Designing a minibinder against a Vibrio anguillarum EAL domain-containing protein

An exposed strand edge poses a chemical problem: its backbone needs hydrogen-bond partners, while the side chains around it mix oily surface with charge. The EAL domain-containing protein from Vibrio anguillarum offers such a site, with a helix alongside. All structures and binding outcomes here are computed from models of the complex, not measured.

Target sequence: MGLFHCASNWYLIIYFYLKFRNYKNSIQGLILKGIKDKQFIPYYQAILDSREERVVGYEILVRWCKGKEMVPPNEFVGPAETSGLIIQITNQIIKKVIDDLEQFDVQQWVSINIVPAHIESGGLAETLKELNWPTTKQIHFEITERTPFINIENAGRALSHLMAKGYKSKLMILGQTTVVTHIYKILVFLVLK

Starting 63-residue binder: MREFSQRVGRFRITARYDPEDGDVSVEAVQILDDGREVPVPVNDVRREDNRIRAEIDFSLFRP

A model of the two together, with the target as the first chain:
Amino acid sequence: MGLFHCASNWYLIIYFYLKFRNYKNSIQGLILKGIKDKQFIPYYQAILDSREERVVGYEILVRWCKGKEMVPPNEFVGPAETSGLIIQITNQIIKKVIDDLEQFDVQQWVSINIVPAHIESGGLAETLKELNWPTTKQIHFEITERTPFINIENAGRALSHLMAKGYKSKLMILGQTTVVTHIYKILVFLVLK
Amino acid sequence: MREFSQRVGRFRITARYDPEDGDVSVEAVQILDDGREVPVPVNDVRREDNRIRAEIDFSLFRP
Repeated sequence: MGLFHCASNWYLIIYFYLKFRNYKNSIQGLILKGIKDKQFIPYYQAILDSREERVVGYEILVRWCKGKEMVPPNEFVGPAETSGLIIQITNQIIKKVIDDLEQFDVQQWVSINIVPAHIESGGLAETLKELNWPTTKQIHFEITERTPFINIENAGRALSHLMAKGYKSKLMILGQTTVVTHIYKILVFLVLK
Repeated sequence: MREFSQRVGRFRITARYDPEDGDVSVEAVQILDDGREVPVPVNDVRREDNRIRAEIDFSLFRP
């Protein structure tokens, strides 16, 4: 075997090793390891009304717990959204929330933040089908607007499926949350502004 | 100070607030099967008008 052949193979091995190591140390690599190790947990922000003197519901907050340290959300949420890893994180959070609702017999609704891509990919529907939670009206999805819907017709079909199953969805429009009742009209409005 | 308490599944949440200023506190306990009550951590309590928000960490009590 010639020296050039040995050097080329050795160089490629070193090159791919260094690329792999750099990825593992990147924020995306750390997030992926956090997903594997189930380091992303739900925190519950209870919402109470002092006039009605009752608990209204809960907003689910995602926290990244690495050992005893909690990673601030502003350090990982953006990178997770850009890489698409937020979808895997959110799927794990949904599963953990459902377990908590059952274990602790919580009857109030919970609101879970999701990105448009999670809806459009069909991944949200697949996760919900696997979980088969019977009280679908208890689960609210708040759709973030940091990234837009890419395929409006596909998004409309996916949102219609969620509504037909009894899930509630909320959109942020001009800084206000809107309950999704007429999906196509809302989506057309968002596109035309 | 005014106070209200509500059982929410296996938890009891108690809010104390002053209608005239912004003072607010929230406490939570888990009610076990034998009736014992175990404190649940509550953080980042804040009030905006009639809405009170409090972060409750249920993760410490998962099996």

At the start, the binder's sixth strand pairs with the target's backbone at Y44, A46 and L48. Its first strand lies against target residues E53 to V55, and its loops reach the helix bearing D100, Q103 and F104. Every substitution is made in the binder, and each mutant is compared with the parent, the best design so far.

1. Problem: What does V to L at position 8, in the first strand, do? Solution: Predicted affinity falls sharply, and the parent stays. Binder V8 nestles against the target's V55, Y58 and Q108, whereas the mutant cannot be placed with confidence. Leucine may be too long for this space or less suited to the strand.

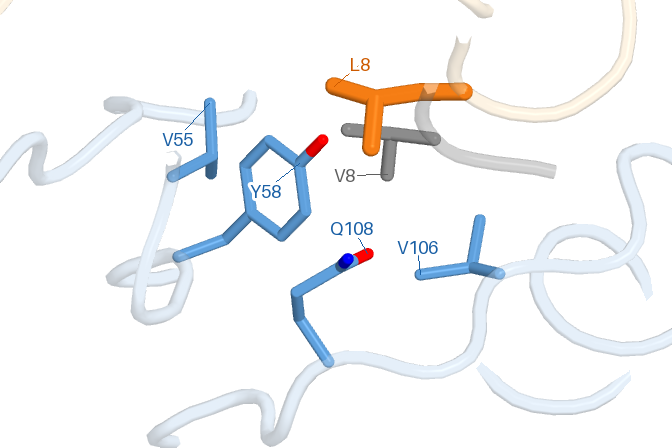
V to L at position 8 near target V55, Y58 and Q108, with the old side chain gray, the new one orange and target residues blue. These views use one predicted model apiece and draw its polar contacts as dashes; the description keeps to bonds found in a majority of the models.

2. Problem: What follows from A to I at position 15, in the second strand, with P to R at the terminal position 63? Solution: The pair brings a large fall in predicted affinity and is dropped. In the parent, A15 grazes target L48 and P63 rests against target Q103. The mutant yields no reliable complex. Crowding by isoleucine is plausible, but neither substitution is tested alone.

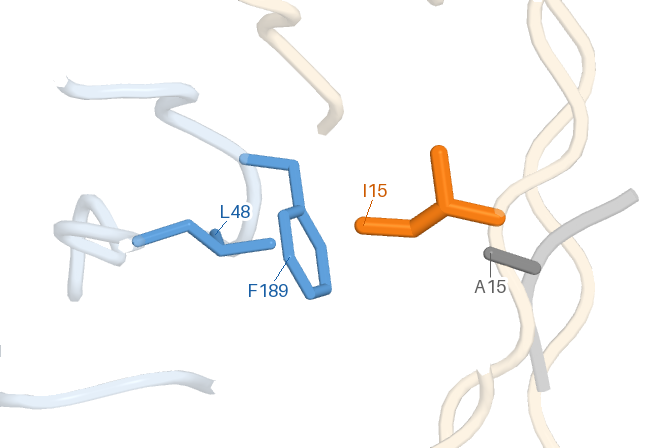
A to I at position 15, with target L48 and F189.

3. Problem: How does R to T at loop position 10 fare? Solution: Predicted affinity rises, and this mutant becomes the parent. Both residues touch target F104 and bond with it backbone to backbone. Threonine trades arginine's hydrogen bond to the backbone of target Q103 for one to that of F104, while binder R62 gains a bond to the backbone of target P42. A short hydroxyl side chain may suit this close approach better than a long, flexible one.

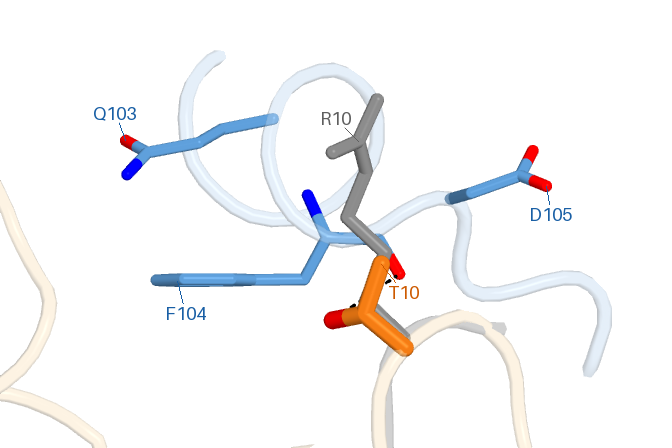
R to T at position 10, with target Q103, F104 and D105.

4. Problem: What happens with F to I at position 4 and Q to V at position 6, both in the first strand? Solution: Predicted affinity falls steeply, so neither is kept. Binder F4 covers the target's L48, E53 and R54, while Q6 lies along R54 and V55 and hydrogen-bonds to the V55 backbone. The mutant's placement is uncertain. Losing the broad ring, the polar group or both could be responsible.

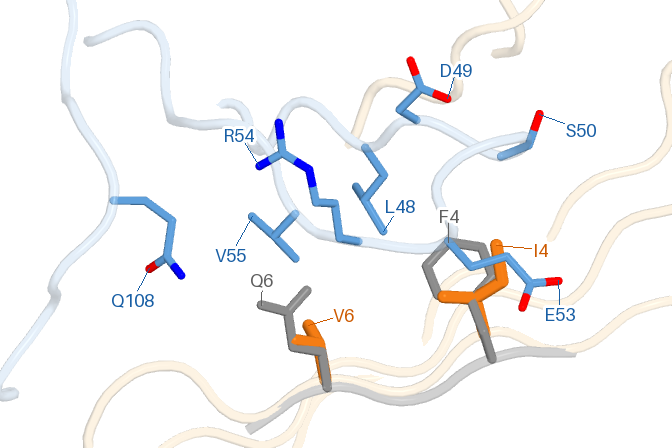
F to I at position 4 and Q to V at position 6, overlaid on the parent's pose near target L48, E53, R54 and V55.

5. Problem: What is the effect of R to W at position 51, in the sixth strand? Solution: Predicted affinity rises, and tryptophan is carried forward. Arginine, initially salt-bridged to target D49, only brushes the target's I47, L48, D49 and V56 in this parent. Tryptophan settles against I47 and D49, and binder N50 gains a hydrogen bond to D49. A nonpolar group probably covers this patch more effectively.

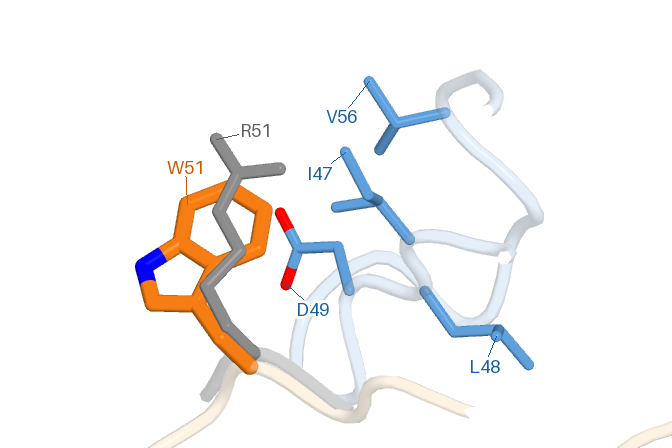
R to W at position 51, with target I47, L48, D49 and V56.

6. Problem: What comes of I to V at position 13, in the second strand, with F to L at loop position 61? Solution: Predicted affinity falls, and the parent is retained. Binder V13 still reaches target V55 but misses Y58. Binder L61 still touches target F104 but loses its backbone bond to Q103. Binder F58 gains contact with target Y58 and F104, yet R62 pulls away from target P42 and D100. The smaller side chains may loosen this region, though their effects cannot be separated.

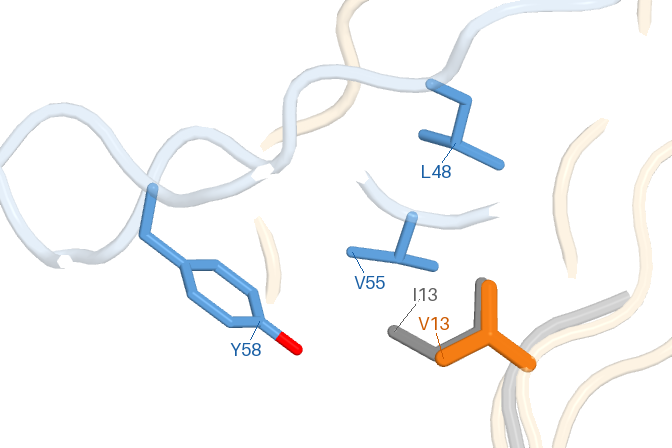
I to V at position 13, with target L48, V55 and Y58.

7. Problem: How does the binder respond to I to L at position 56, in the sixth strand, with P to R at position 63? Solution: Predicted affinity rises, and both enter the parent. Leucine preserves the backbone pairing with target Y44 and the contact with A46. Arginine stays against target Q103 and adds a hydrogen bond from its own backbone, perhaps through the NH that proline lacks. Binder E55 now touches target L61, and binder F58 and R62 reach target F104. Credit belongs to the pair, although tolerance of arginine here casts suspicion on position 15 in mutant 2.

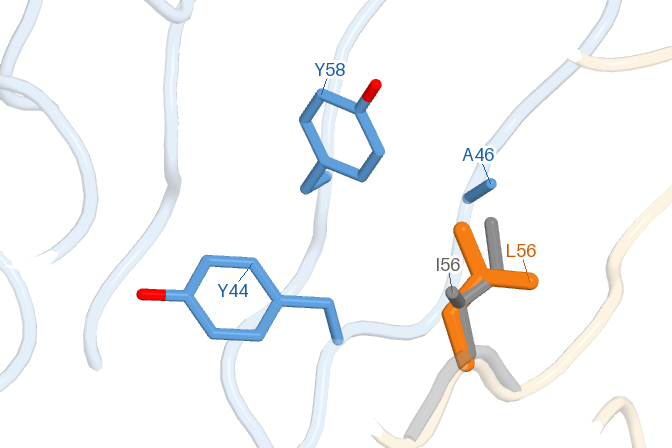
I to L at position 56, with target Y44, A46 and Y58.

8. Problem: What does D to F at loop position 57 do? Solution: A large fall in predicted affinity rules it out. Aspartate both touches and hydrogen-bonds to target Y43, while phenylalanine only touches it. Binder R62 also loses its bond to the backbone of target P42, although binder F58 gains contact with target Y58. The loop appears to need a small polar group here.

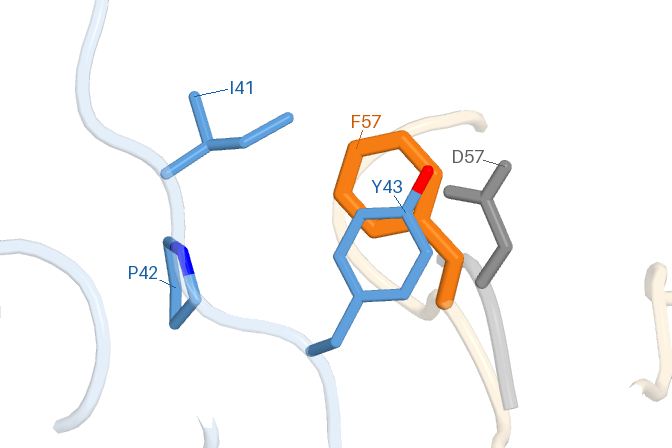
D to F at position 57, with target I41, P42 and Y43.

9. Problem: What about R to V at position 63? Solution: Predicted affinity holds level, and arginine stays. Valine makes the same contact and backbone hydrogen bond with target Q103, suggesting that the positive charge contributes little.

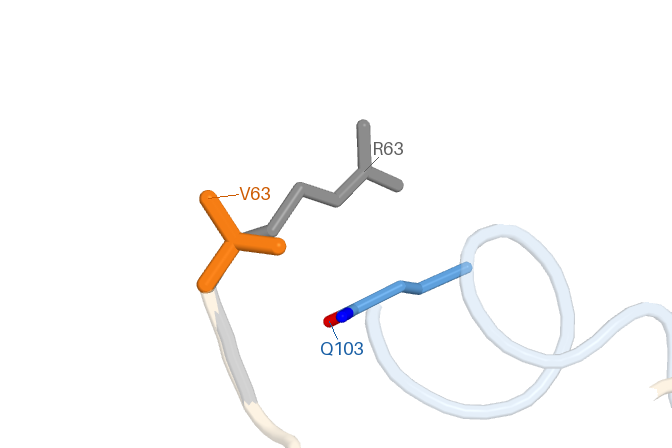
R to V at position 63, with target Q103.

10. Problem: How does Q to M at position 30, in the third strand, compare? Solution: Predicted affinity is essentially unchanged, so the parent stands. Glutamine skims target F104, and methionine makes fuller contact. Its nonpolar chain suits an aromatic ring, but the added contact brings no evident benefit.

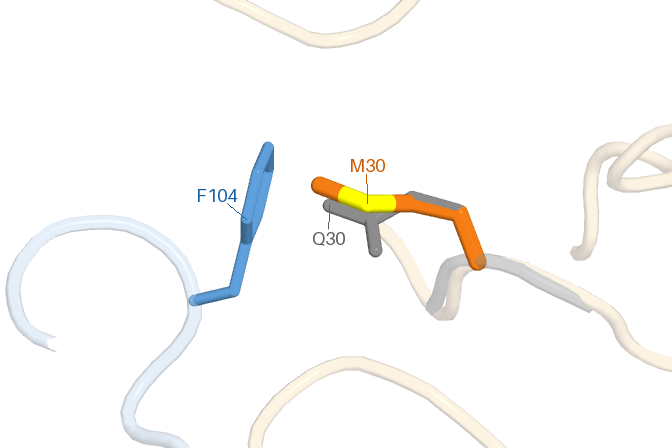
Q to M at position 30, with target F104.

11. Problem: What follows from Q to E at position 6? Solution: Predicted affinity hardly moves, and glutamine is retained. Glutamate lies along target R54 and V55 and keeps the hydrogen bond to the V55 backbone. Its charge forms no salt bridge with R54, so it seems to act as a like-shaped replacement.

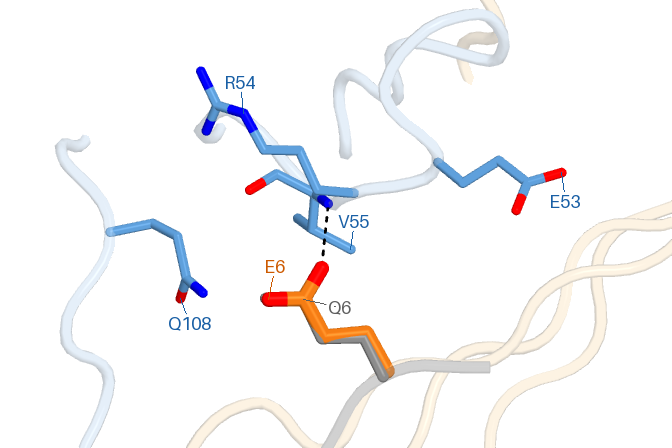
Q to E at position 6, with target E53, R54 and V55.

12. Problem: What happens with D to N at loop position 49? Solution: The parent stays, as predicted affinity is about the same. Aspartate has no lasting contact with the target, and asparagine only grazes target S50. The negative charge appears dispensable.

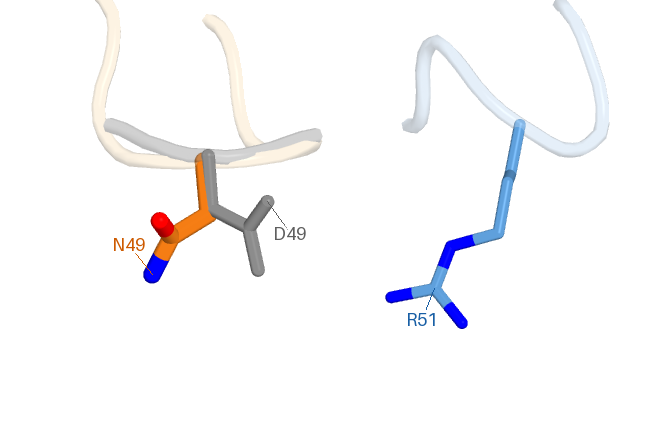
D to N at position 49, with target R51.

13. Problem: What results from Q to T at position 6 with D to N at loop position 44? Solution: Predicted affinity stays level, and neither is adopted. Threonine loses the hydrogen bond to target V55 and only brushes that residue, while position 44 makes no steady contact in either form. Binder R2 loses its salt bridge to target E53, binder F4 leaves target R54, and binder V8 shifts from target Q108 to Y58. These interactions may be individually minor, which hints that position 4 mattered more in mutant 4.

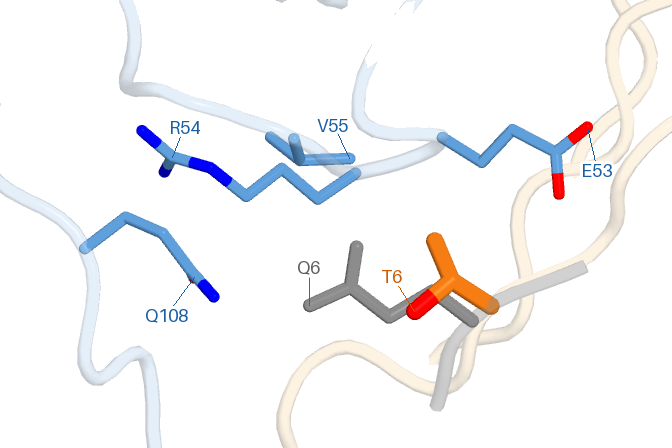
Q to T at position 6, with target E53, R54, V55 and Q108.

14. Problem: How do D to N at position 57 and F to M at position 58 fare in their loop? Solution: Predicted affinity shows no clear change, leaving the parent in place. Asparagine keeps the contact and hydrogen bond with target Y43, and methionine touches target Y44 and F104 as phenylalanine does. Set beside mutant 8, this suggests that position 57 needs hydrogen bonding more than charge.

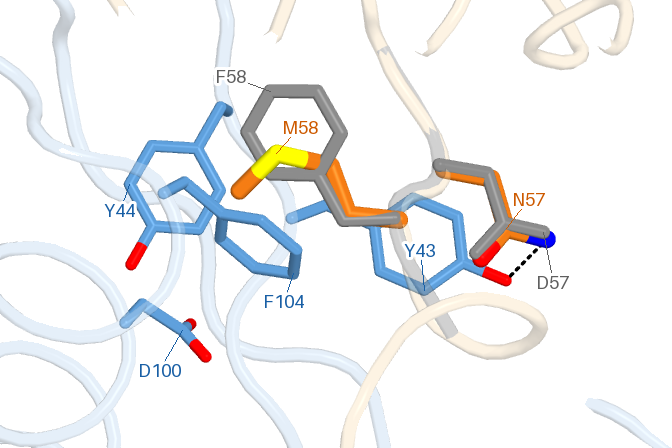
D to N at position 57 and F to M at position 58, with target Y43, Y44 and F104.

15. Problem: What is the effect of R to Y at position 63? Solution: Predicted affinity remains comparable, and arginine stays. Tyrosine preserves the contact and backbone bond with target Q103, though binder R62 no longer rests against target P42. Again the backbone seems more important here than the side chain.

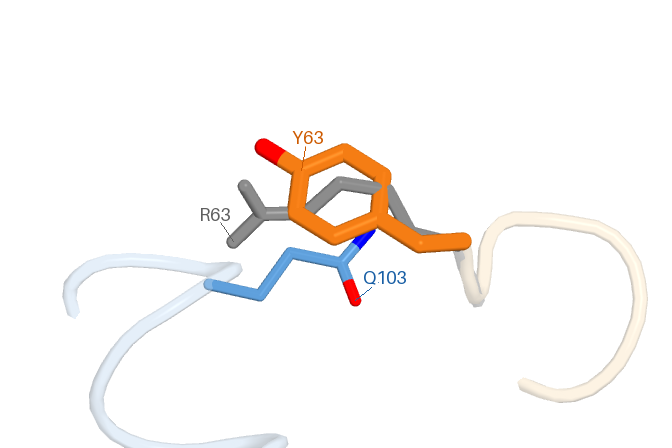
R to Y at position 63, with target Q103.

16. Problem: What does D to L at position 49 do? Solution: Predicted affinity falls heavily, and the mutant is discarded. No dependable complex emerges, and the contacts offer no explanation, since aspartate makes no steady ones. Because asparagine is tolerated, this loop may need a small polar residue to hold its shape.

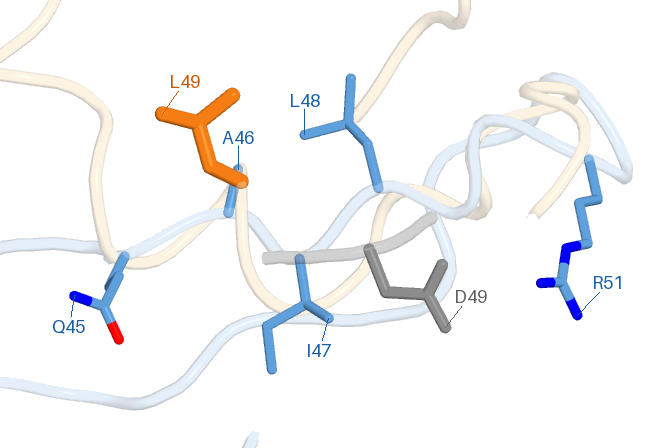
D to L at position 49, overlaid on the parent's pose near target I47, L48 and R51.

17. Problem: How does W to I at position 51 compare? Solution: Predicted affinity is little altered, so tryptophan remains. Isoleucine touches target D49 but gives up I47. The advantage over arginine may therefore come from nonpolar character or strand preference, without requiring a large ring.

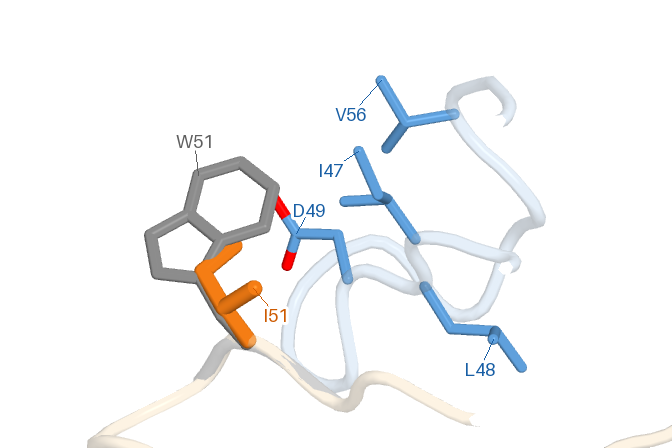
W to I at position 51, with target I47, L48 and D49.

18. Problem: What follows from R to F at loop position 62? Solution: Predicted affinity falls, and arginine is kept. Phenylalanine still touches target D100 and F104 but loses the salt bridge to D100 and both the contact and hydrogen bond with P42. Binder F61 and R63 lose their backbone bonds to target Q103, and binder F58 leaves F104, although binder I52 gains contact with target L48. Arginine's polar tip probably anchors the whole tail.

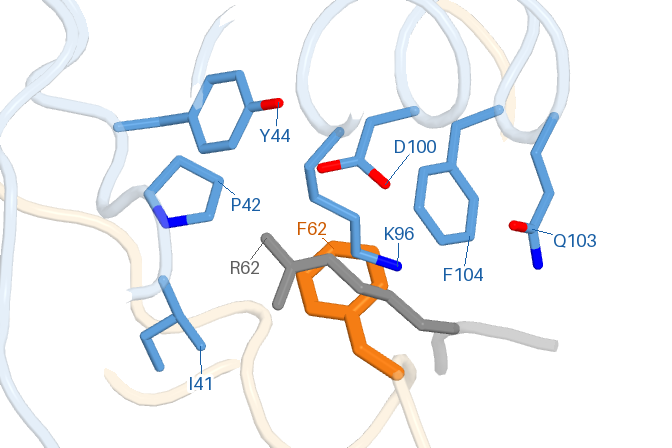
R to F at position 62, with target P42, D100, Q103 and F104.

The best design is mutant 7, which carries R to T at position 10, R to W at position 51, I to L at position 56 and P to R at position 63. Its predicted affinity is far above that of the start, and its interface is modelled with confidence.

Final sequence: MREFSQRVGTFRITARYDPEDGDVSVEAVQILDDGREVPVPVNDVRREDNWIRAELDFSLFRR

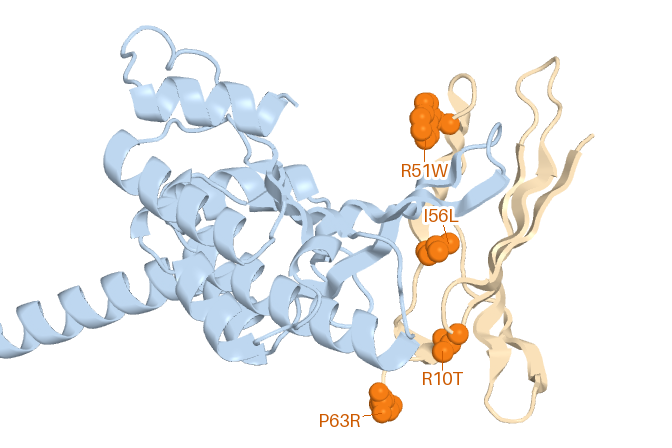
The final complex, with the target pale blue, the binder pale orange and side chains that differ from the start as orange spheres.

The predictions favor a binder that pairs the backbone of positions 52, 54 and 56 with target L48, A46 and Y44. Alongside that strand, binder R53 and E55 form salt bridges with target E59 and R63, though neither is varied here. Position 51 does well with a nonpolar side chain, and position 57 with a small hydrogen-bonding one facing target Y43.

At the target's helix, the models favor threonine at binder position 10, phenylalanine or methionine at 58, and arginine at 62 to link target P42 and D100. Position 63 accepts varied side chains while its backbone bonds to target Q103, and position 6 accepts several polar ones. Valine is preferred at 8. Binder F4, I13, A15 and F61 are best retained, though the evidence for each comes from paired substitutions.

The predictions argue against leucine at 8 or 49 and phenylalanine at 57 or 62. Nonpolar bulk is least welcome where it replaces a polar anchor or may disturb a loop.